Q: The target is a phage ABA sandwich domain-containing protein from Paenibacillus.

Target sequence: MTQVKDKTDQQLNRALAELMGYSVTAKKGYWLKNPDGTIIADPFSRSTEEIAWTWAPDYCTDPAASLEVQAKALELNYKAYIDHLDEFVNTDELAICSEPSYRAIASLLLASPRERAEAAYVTLQGEK

Starting minibinder: SYDEELMEKYIAPHLNEAQRAELRRIFAESKSIAEAEARLSVFIKRNIHSQEVRQNFIEALMD

This is the structural model for those sequences.
């Protein structure tokens, strides 16, 4: 089983987009569709499926996109999401001792887009 | 090419003279479909801002 940390940003963005309901339609080329069916790809992104997926939200680097998948994961299972995010944010400090709840909360609020995306992916994949 | 005809129908009416000249240069100078598509992608992003125009063109390409 591939660990989420082994995925590239591109791989993780695609995996999250699929879980969020994005799709690629192969009809006279390759077209990225958002969940409501609107084409959100460049008119000239039809040569390969890989190019079409580059138009998906950049969950791993765009803060706003990362908050969208965070919101979805929290809605689905907030305990799982928080546990996963804590695991990715506090790896070394958890091994040392217990921390004040306020400091732990602050570290979660300062999580990077990539950390949010990783935690959201694990949460959403487990709850499909 | 097929894409050239659709560009003339759906995109060119929304362009000024300089933009049309640039579009013609892209078609005249490109040596491959991939080169043309890369240049057209930049051209569309730079010069066409209407979502309606873009969607009409996309629907024609899918049809």
């Amino acid at each position: 089983m591939t660990q989420v940390k082994d995925k590239t940003d591109q791989q993780l963005n695609r995996a999250l987009a699929e879980l969020m309901g994005y799709s690629v339609t192969a009809k006279k080329g390759y077209w990225l569709k958002n969940p409501d069916g609107t084409i959100i790809a460049d008119p000239f992104s039809r040569s390969t499926e890989e190019i079409a997926w580059t138009w998906a939200p950049d969950y791993c680097t765009d803060p706003a996109a990362s908050l969208e998948v965070q919101a979805k994961a929290l809605e689905l299972n907030y305990k799982a999401y928080i546990d996963h995010l804590d695991e990715f944010v506090n790896t070394d400090e958890l091994a040392i001792c217990s921390e004040p709840s306020y400091r732990a909360i602050a570290s979660l609020l300062l999580a990077s887009p990539r950390e949010r995306a990783e935690a959201a992916y694990v949460t959403l994949q487990g709850e499909k | 090419s097929y894409d050239e005809e659709l560009m003339e129908k759906y995109i060119a009416p929304h362009l000024n003279e300089a933009q049309r000249a640039e579009l013609r240069r892209i078609f005249a100078e490109s040596k491959s479909i991939a080169e043309a598509e890369a240049r057209l992608s930049v051209f569309i992003k730079r010069n066409i801002h209407s979502q309606e125009v873009r969607q009409n063109f996309i629907e024609a390409l899918m049809d």

A: Every structure and every effect on binding here is a computational prediction, not a measurement.

Q: The starting binder has no reliable pose to read contacts from. How does binding shift, if at all, with E37→D in its helix 3 and D63→Q at its tail?

A: Predicted binding shifts upward, and this becomes the working design. D37 lies against target F44, and Q63 makes a backbone hydrogen bond to target K28. Either swap could be responsible.

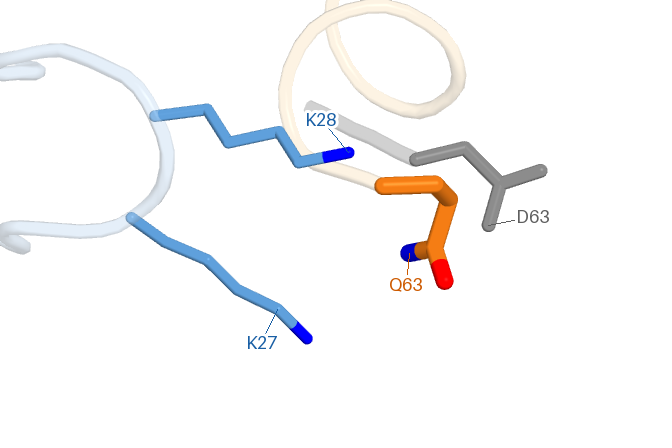
D63→Q near target K27 and K28, with the old side chain gray, the new one orange and target residues blue. Throughout, dashed lines are the polar contacts of just the one model drawn; the text counts only contacts that most of the models share.

Q: Binder I44 grazes target F44, F57 rests on target P43 and F44, and M62 meets target K27 and W31. Do I44→L, F57→H and M62→Q improve binding, or are they a liability?

A: They're a predicted liability and are dropped. The binder no longer docks reliably, perhaps because two nonpolar contacts on helix 4 turn polar.

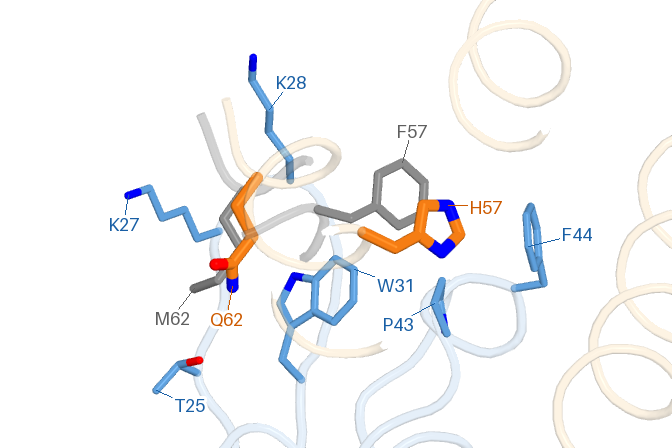
M62→Q and F57→H, with target K27, W31, P43 and F44.

Q: Binder D37 touches target F44, and Q63 bonds to target K28. After D37→E and Q63→L, does binding go down?

A: Yes, predicted binding goes down, so D37 and Q63 stay. The pose becomes uncertain. The shorter acid at 37 or the polar amide at 63 may matter, but their effects aren't separated.

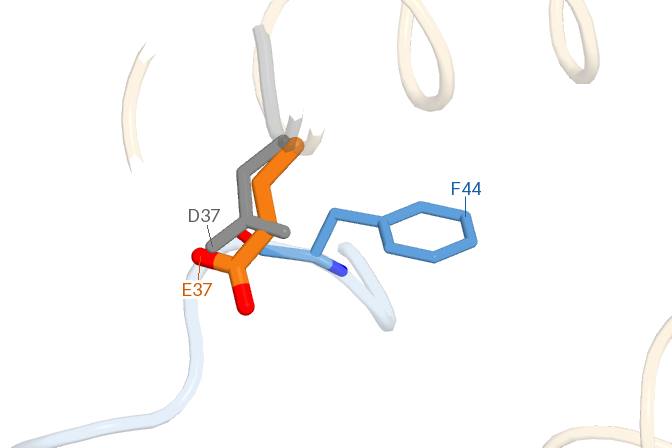
D37→E beside target F44, with the variant laid onto the earlier design's pose.

Q: Binder I44, in helix 3, only brushes target F44. Is I44→L alone an upgrade or a downgrade?

A: A predicted upgrade, and it joins the working design. L44 sits against target P43 and F44, and binder I58 gains contact with P43. Leucine branches farther from the backbone, which probably helps it reach these rings. The earlier loss involving this swap now points toward F57→H, M62→Q or both.

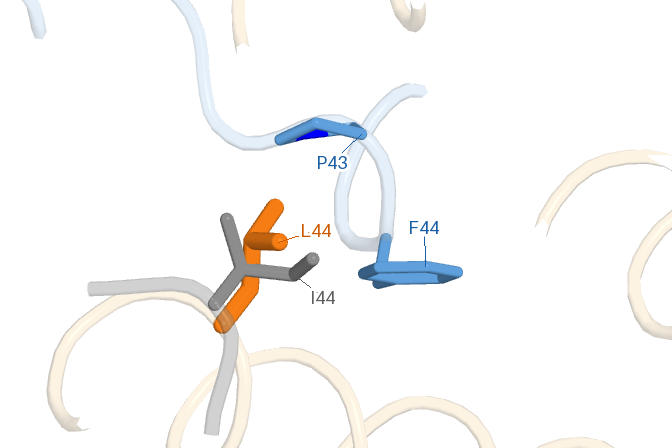
I44→L, with target P43 and F44.

Q: Binder V42 has no lasting target contact, while I58 in helix 4 nestles against target W31, I39 and P43. How does binding shift with V42→A and I58→M?

A: It shifts sharply downward in the prediction, and the variant is set aside. No dependable pose remains. Position 58 is the likelier cause because it faces the target, though the pair can't establish that.

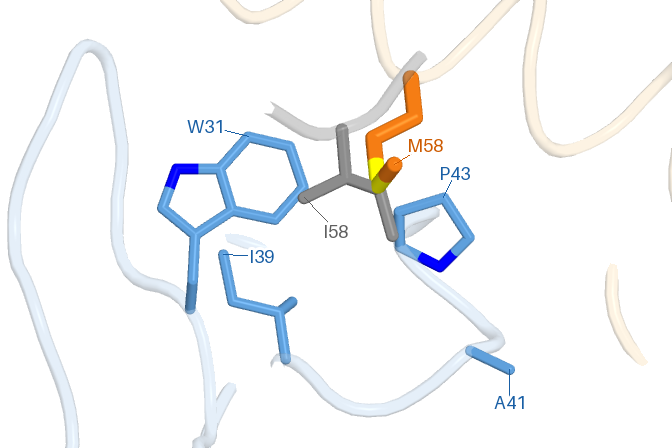
I58→M among target W31, I39, A41 and P43.

Q: Binder D3 in helix 1 makes no regular contact, and F57 covers target P43 and F44. Do D3→P and F57→H help, or are they a liability?

A: A severe liability for predicted binding, so neither is kept. Docking becomes unreliable. Histidine is smaller and more polar than phenylalanine and may cover those rings poorly, while proline could also alter the start of helix 1.

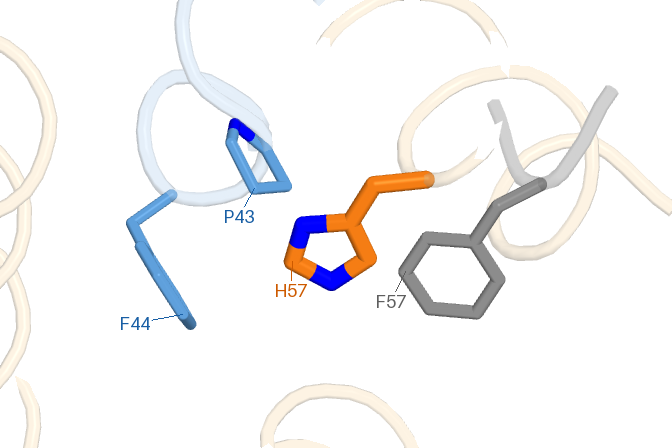
F57→H beside target P43 and F44.

Q: Binder L61 contacts target W31 and P43, and M62 contacts target K27 and W31. Does binding fall after L61→R and M62→L?

A: Yes, it's predicted to fall a long way, and the working design stands. The variant finds no clear placement. Arginine may bring an unwelcome charge to a nonpolar patch, and leucine may lack methionine's reach.

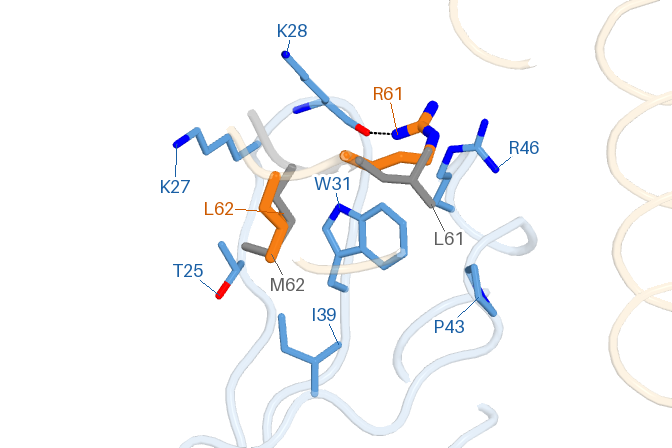
M62→L and L61→R, with target K27, W31, P43 and R46.

Q: Is I58→M by itself, at the contact with target W31, I39 and P43, an upgrade or a downgrade?

A: A large predicted downgrade, so it isn't adopted. This swap is enough to unsettle the pose without V42→A. Both side chains are hydrophobic, so fit among the present neighbours may be the problem.

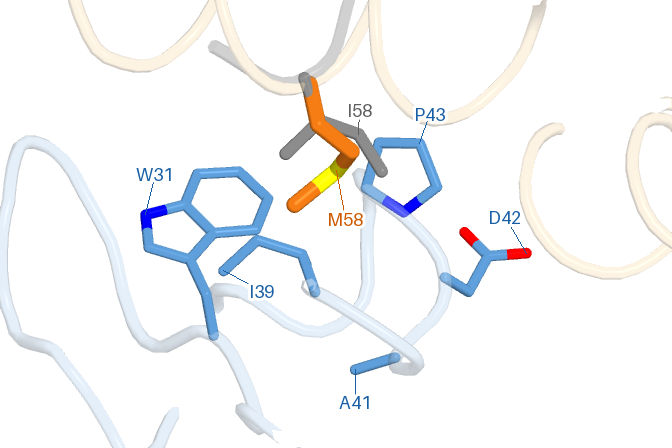
I58→M, with target W31, I39, D42 and P43.

Q: Binder L40 leans on target F44. How does binding shift if L40→W comes with I58→L, again facing target W31, I39 and P43?

A: Computed binding shifts far downward, and both are discarded. There is no trustworthy pose. Tryptophan may crowd target F44, or leucine's different branching may fit poorly at 58.

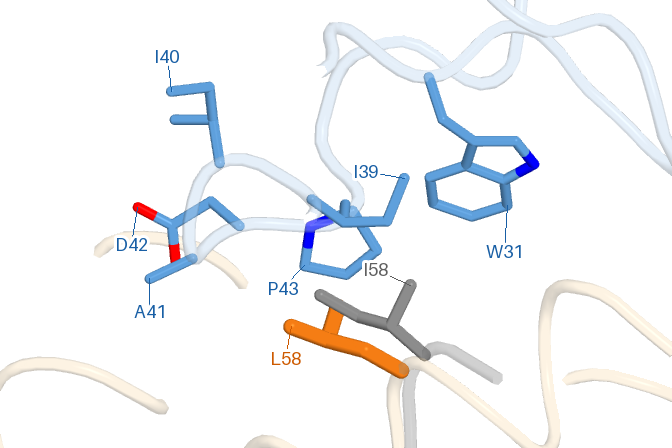
I58→L near target W31, I39, A41 and P43.

Q: Binder R54 skims target A41 and P43, a helical turn from I58 on target W31, I39 and P43. Do R54→M and I58→M improve binding, or hurt it?

A: They improve predicted binding, and both carry forward. M54 settles on P43, and M58 reaches A41 as well as W31, I39 and P43, although binder L44 loses P43. Since I58→M alone fares badly, its value depends on position 54. Replacing the charged arginine plausibly lets the two flexible, nonpolar side chains fit this patch together.

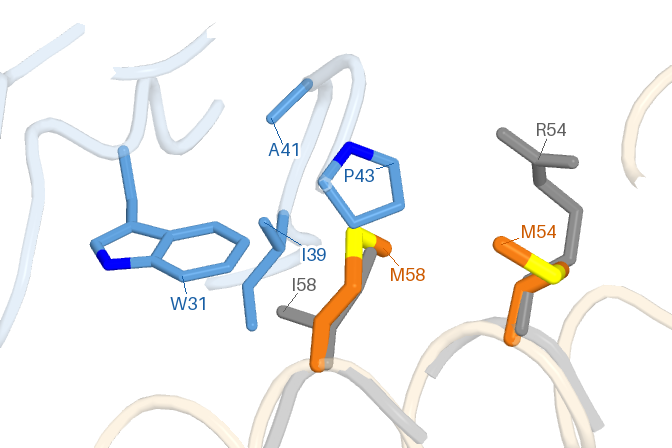
I58→M and R54→M, with target W31, I39, A41 and P43.

Q: Binder K45 lightly touches target W55, and F57 lies over target P43 and F44. After K45→E and F57→L, does binding go down?

A: Yes, steeply in the prediction, so neither stays. The binder's placement becomes uncertain. Leucine may be a poor substitute for a broad aromatic face, but the charge reversal could contribute too.

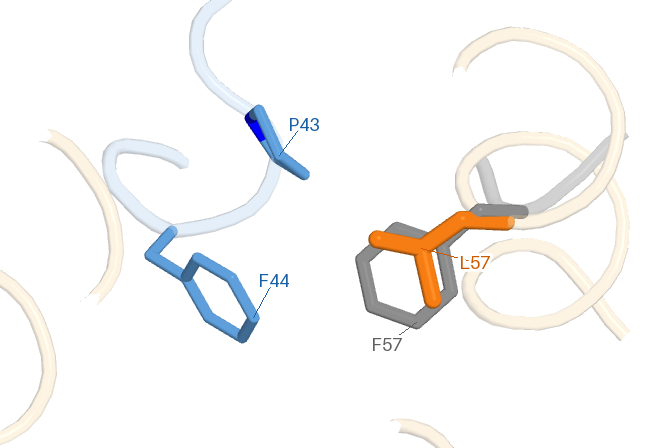
F57→L beside target P43 and F44.

Q: Binder L40 contacts target F44, while V42 has no steady partner. Are L40→G and V42→A an upgrade or a downgrade?

A: A major predicted downgrade, and the working design is unchanged. No convincing pose emerges. Glycine removes the side chain that meets F44 and tends to weaken helices, making it the likelier cause.

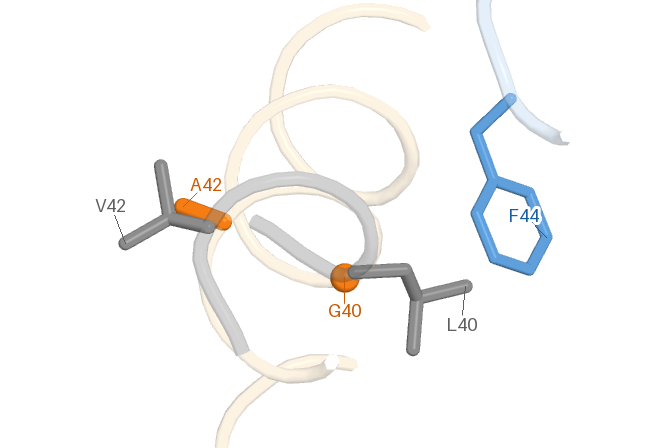
L40→G and V42→A with target F44, the variant laid onto the earlier design's pose.

Q: Binder Y2, I33 and V42 all lack consistent target contacts. How does binding shift, if at all, with Y2→Q, I33→K and V42→A?

A: Predicted binding shifts upward, and all three enter the working design. None of the new residues engages the target steadily, but binder D3 now meets target F44. The effect may be indirect, and the contacts don't reveal which swap causes it.

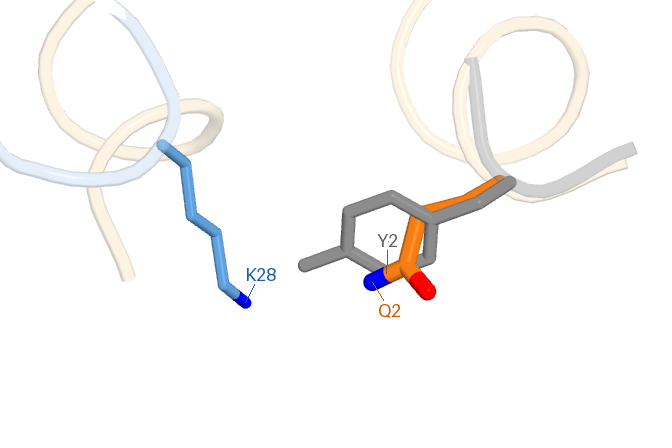
Y2→Q, with target K28.

Q: Binder L40, M54 and L61 touch target F44, P43 and W31, respectively. Do L40→F, M54→E and L61→K improve binding, or are they a liability?

A: They're a heavy predicted liability and are left out. The modelled complex loses its defined arrangement. Two nonpolar contacts become charged, and charges are costly to bury, which may explain it. Extra bulk at 40 could also interfere.

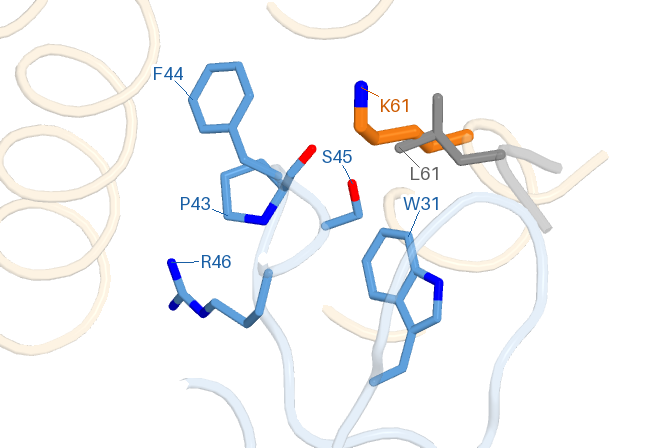
L61→K near target W31, P43, F44 and R46.

Q: Binder D37 meets target F44, M54 meets target P43, and M62 spans target K27, W31 and I39. Does binding drop with D37→F, M54→I and M62→Q?

A: Yes, computed binding drops greatly, and none is retained. The pose is unresolved. M62→Q appears in another losing variant, hinting that polarity suits that spot poorly, but the new shapes at 37 and 54 may matter as much.

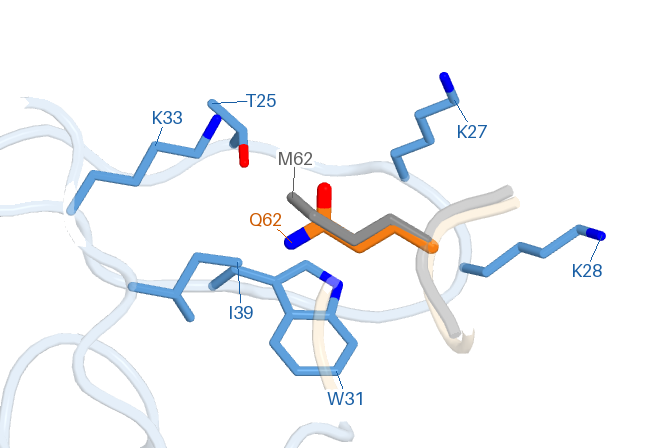
M62→Q, with target K27, W31 and I39.

Q: Binder Q55 lies against target I39 and hydrogen-bonds to its backbone, while D37 touches target F44. Are D37→W and Q55→W an upgrade or a downgrade?

A: A steep predicted downgrade, so both are rejected. The binder has no settled position. Tryptophan probably can't reproduce glutamine's hydrogen bond, and either large ring might be hard to accommodate.

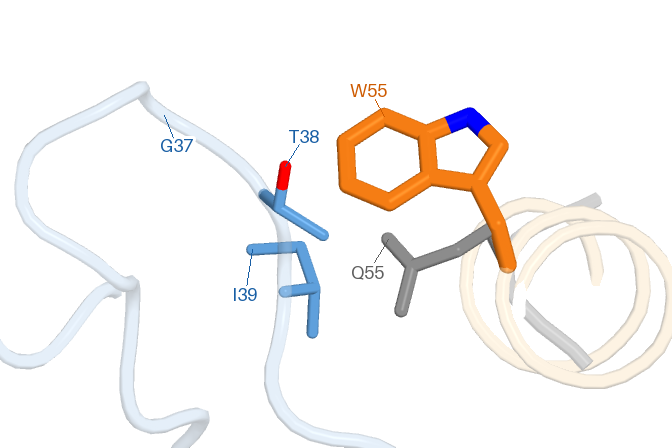
Q55→W beside target G37, T38 and I39.

Q: Binder A21 in helix 2 has no stable contact, and S41 hydrogen-bonds to target D42. How does binding shift with A21→E and S41→A?

A: Far downward in the prediction, so the working design holds. E21 also stays out of contact, and A41 only grazes target D42 and F44. Binder M7 loses target F44, and M54 loses target P43. The serine hydroxyl likely helps align the interface, though A21→E can't be cleared.

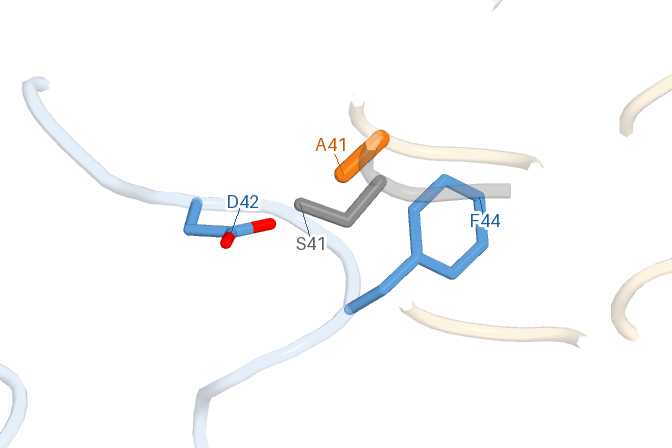
S41→A, with target D42 and F44.

Q: Binder L44 rests on target F44, and M58 covers target W31, I39, A41 and P43. Do L44→I and M58→Q improve binding, or are they a liability?

A: They're a serious predicted liability and aren't kept. No reliable pose survives. One swap undoes an earlier gain and the other puts an amide in a hydrophobic patch, so both may contribute.

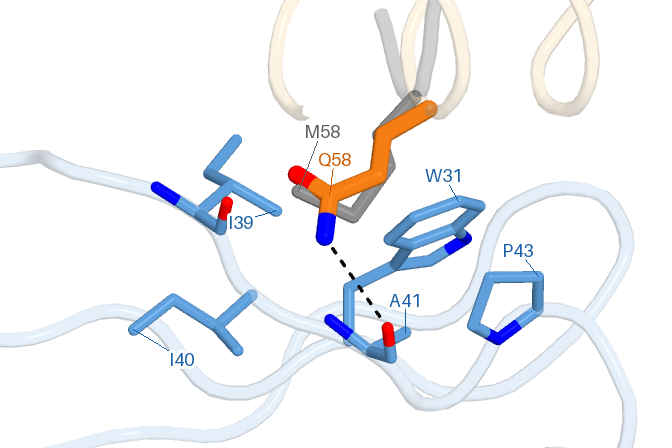
M58→Q among target W31, I39, A41 and P43.

Q: Which design comes out best overall?

A: The one carrying Y2→Q, I33→K, E37→D, V42→A, I44→L, R54→M, I58→M and D63→Q. It is predicted to bind far better than the start, with a confidently modelled interface.

Its sequence: SQDEELMEKYIAPHLNEAQRAELRRIFAESKSKAEADARLSAFLKRNIHSQEVMQNFMEALMQ

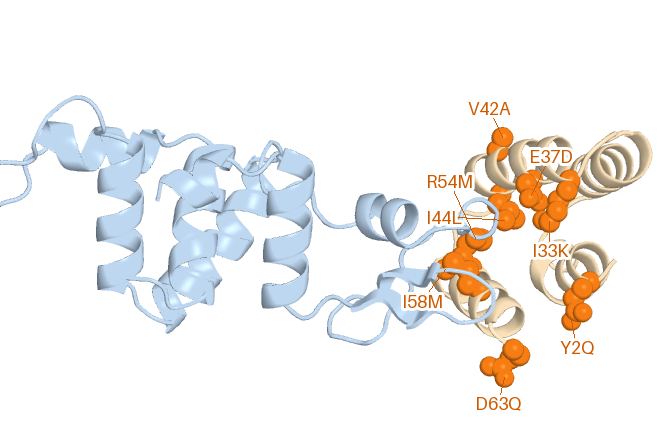
The whole final complex, with the target pale blue, the binder pale orange and side chains that differ from the start as orange spheres.

Q: What does this target want from a binder?

A: The predictions favor nonpolar cover for the target's strand residue W31 and loop residues I39, A41, P43 and F44. Binder helix 4 supplies aromatic F57, aliphatic L61 and flexible methionines at 54, 58 and 62, with M58 favored only alongside M54. Helix 3 meets target F44 with leucines at 40 and 44 and the short D37, joined by D3 and M7 from helix 1.

They also favor keeping the surrounding hydrogen bonds: binder S41 to target D42, Q55 to the backbone of target I39, and the backbone bond between Q63 and target K28.

They disfavor variants that put polar or charged side chains at the hydrophobic contacts, large rings at binder 37, 40 or 55, glycine at 40 or alanine at 41. Those warnings come from combined swaps, so the overall pattern is firmer than the verdict on any one residue.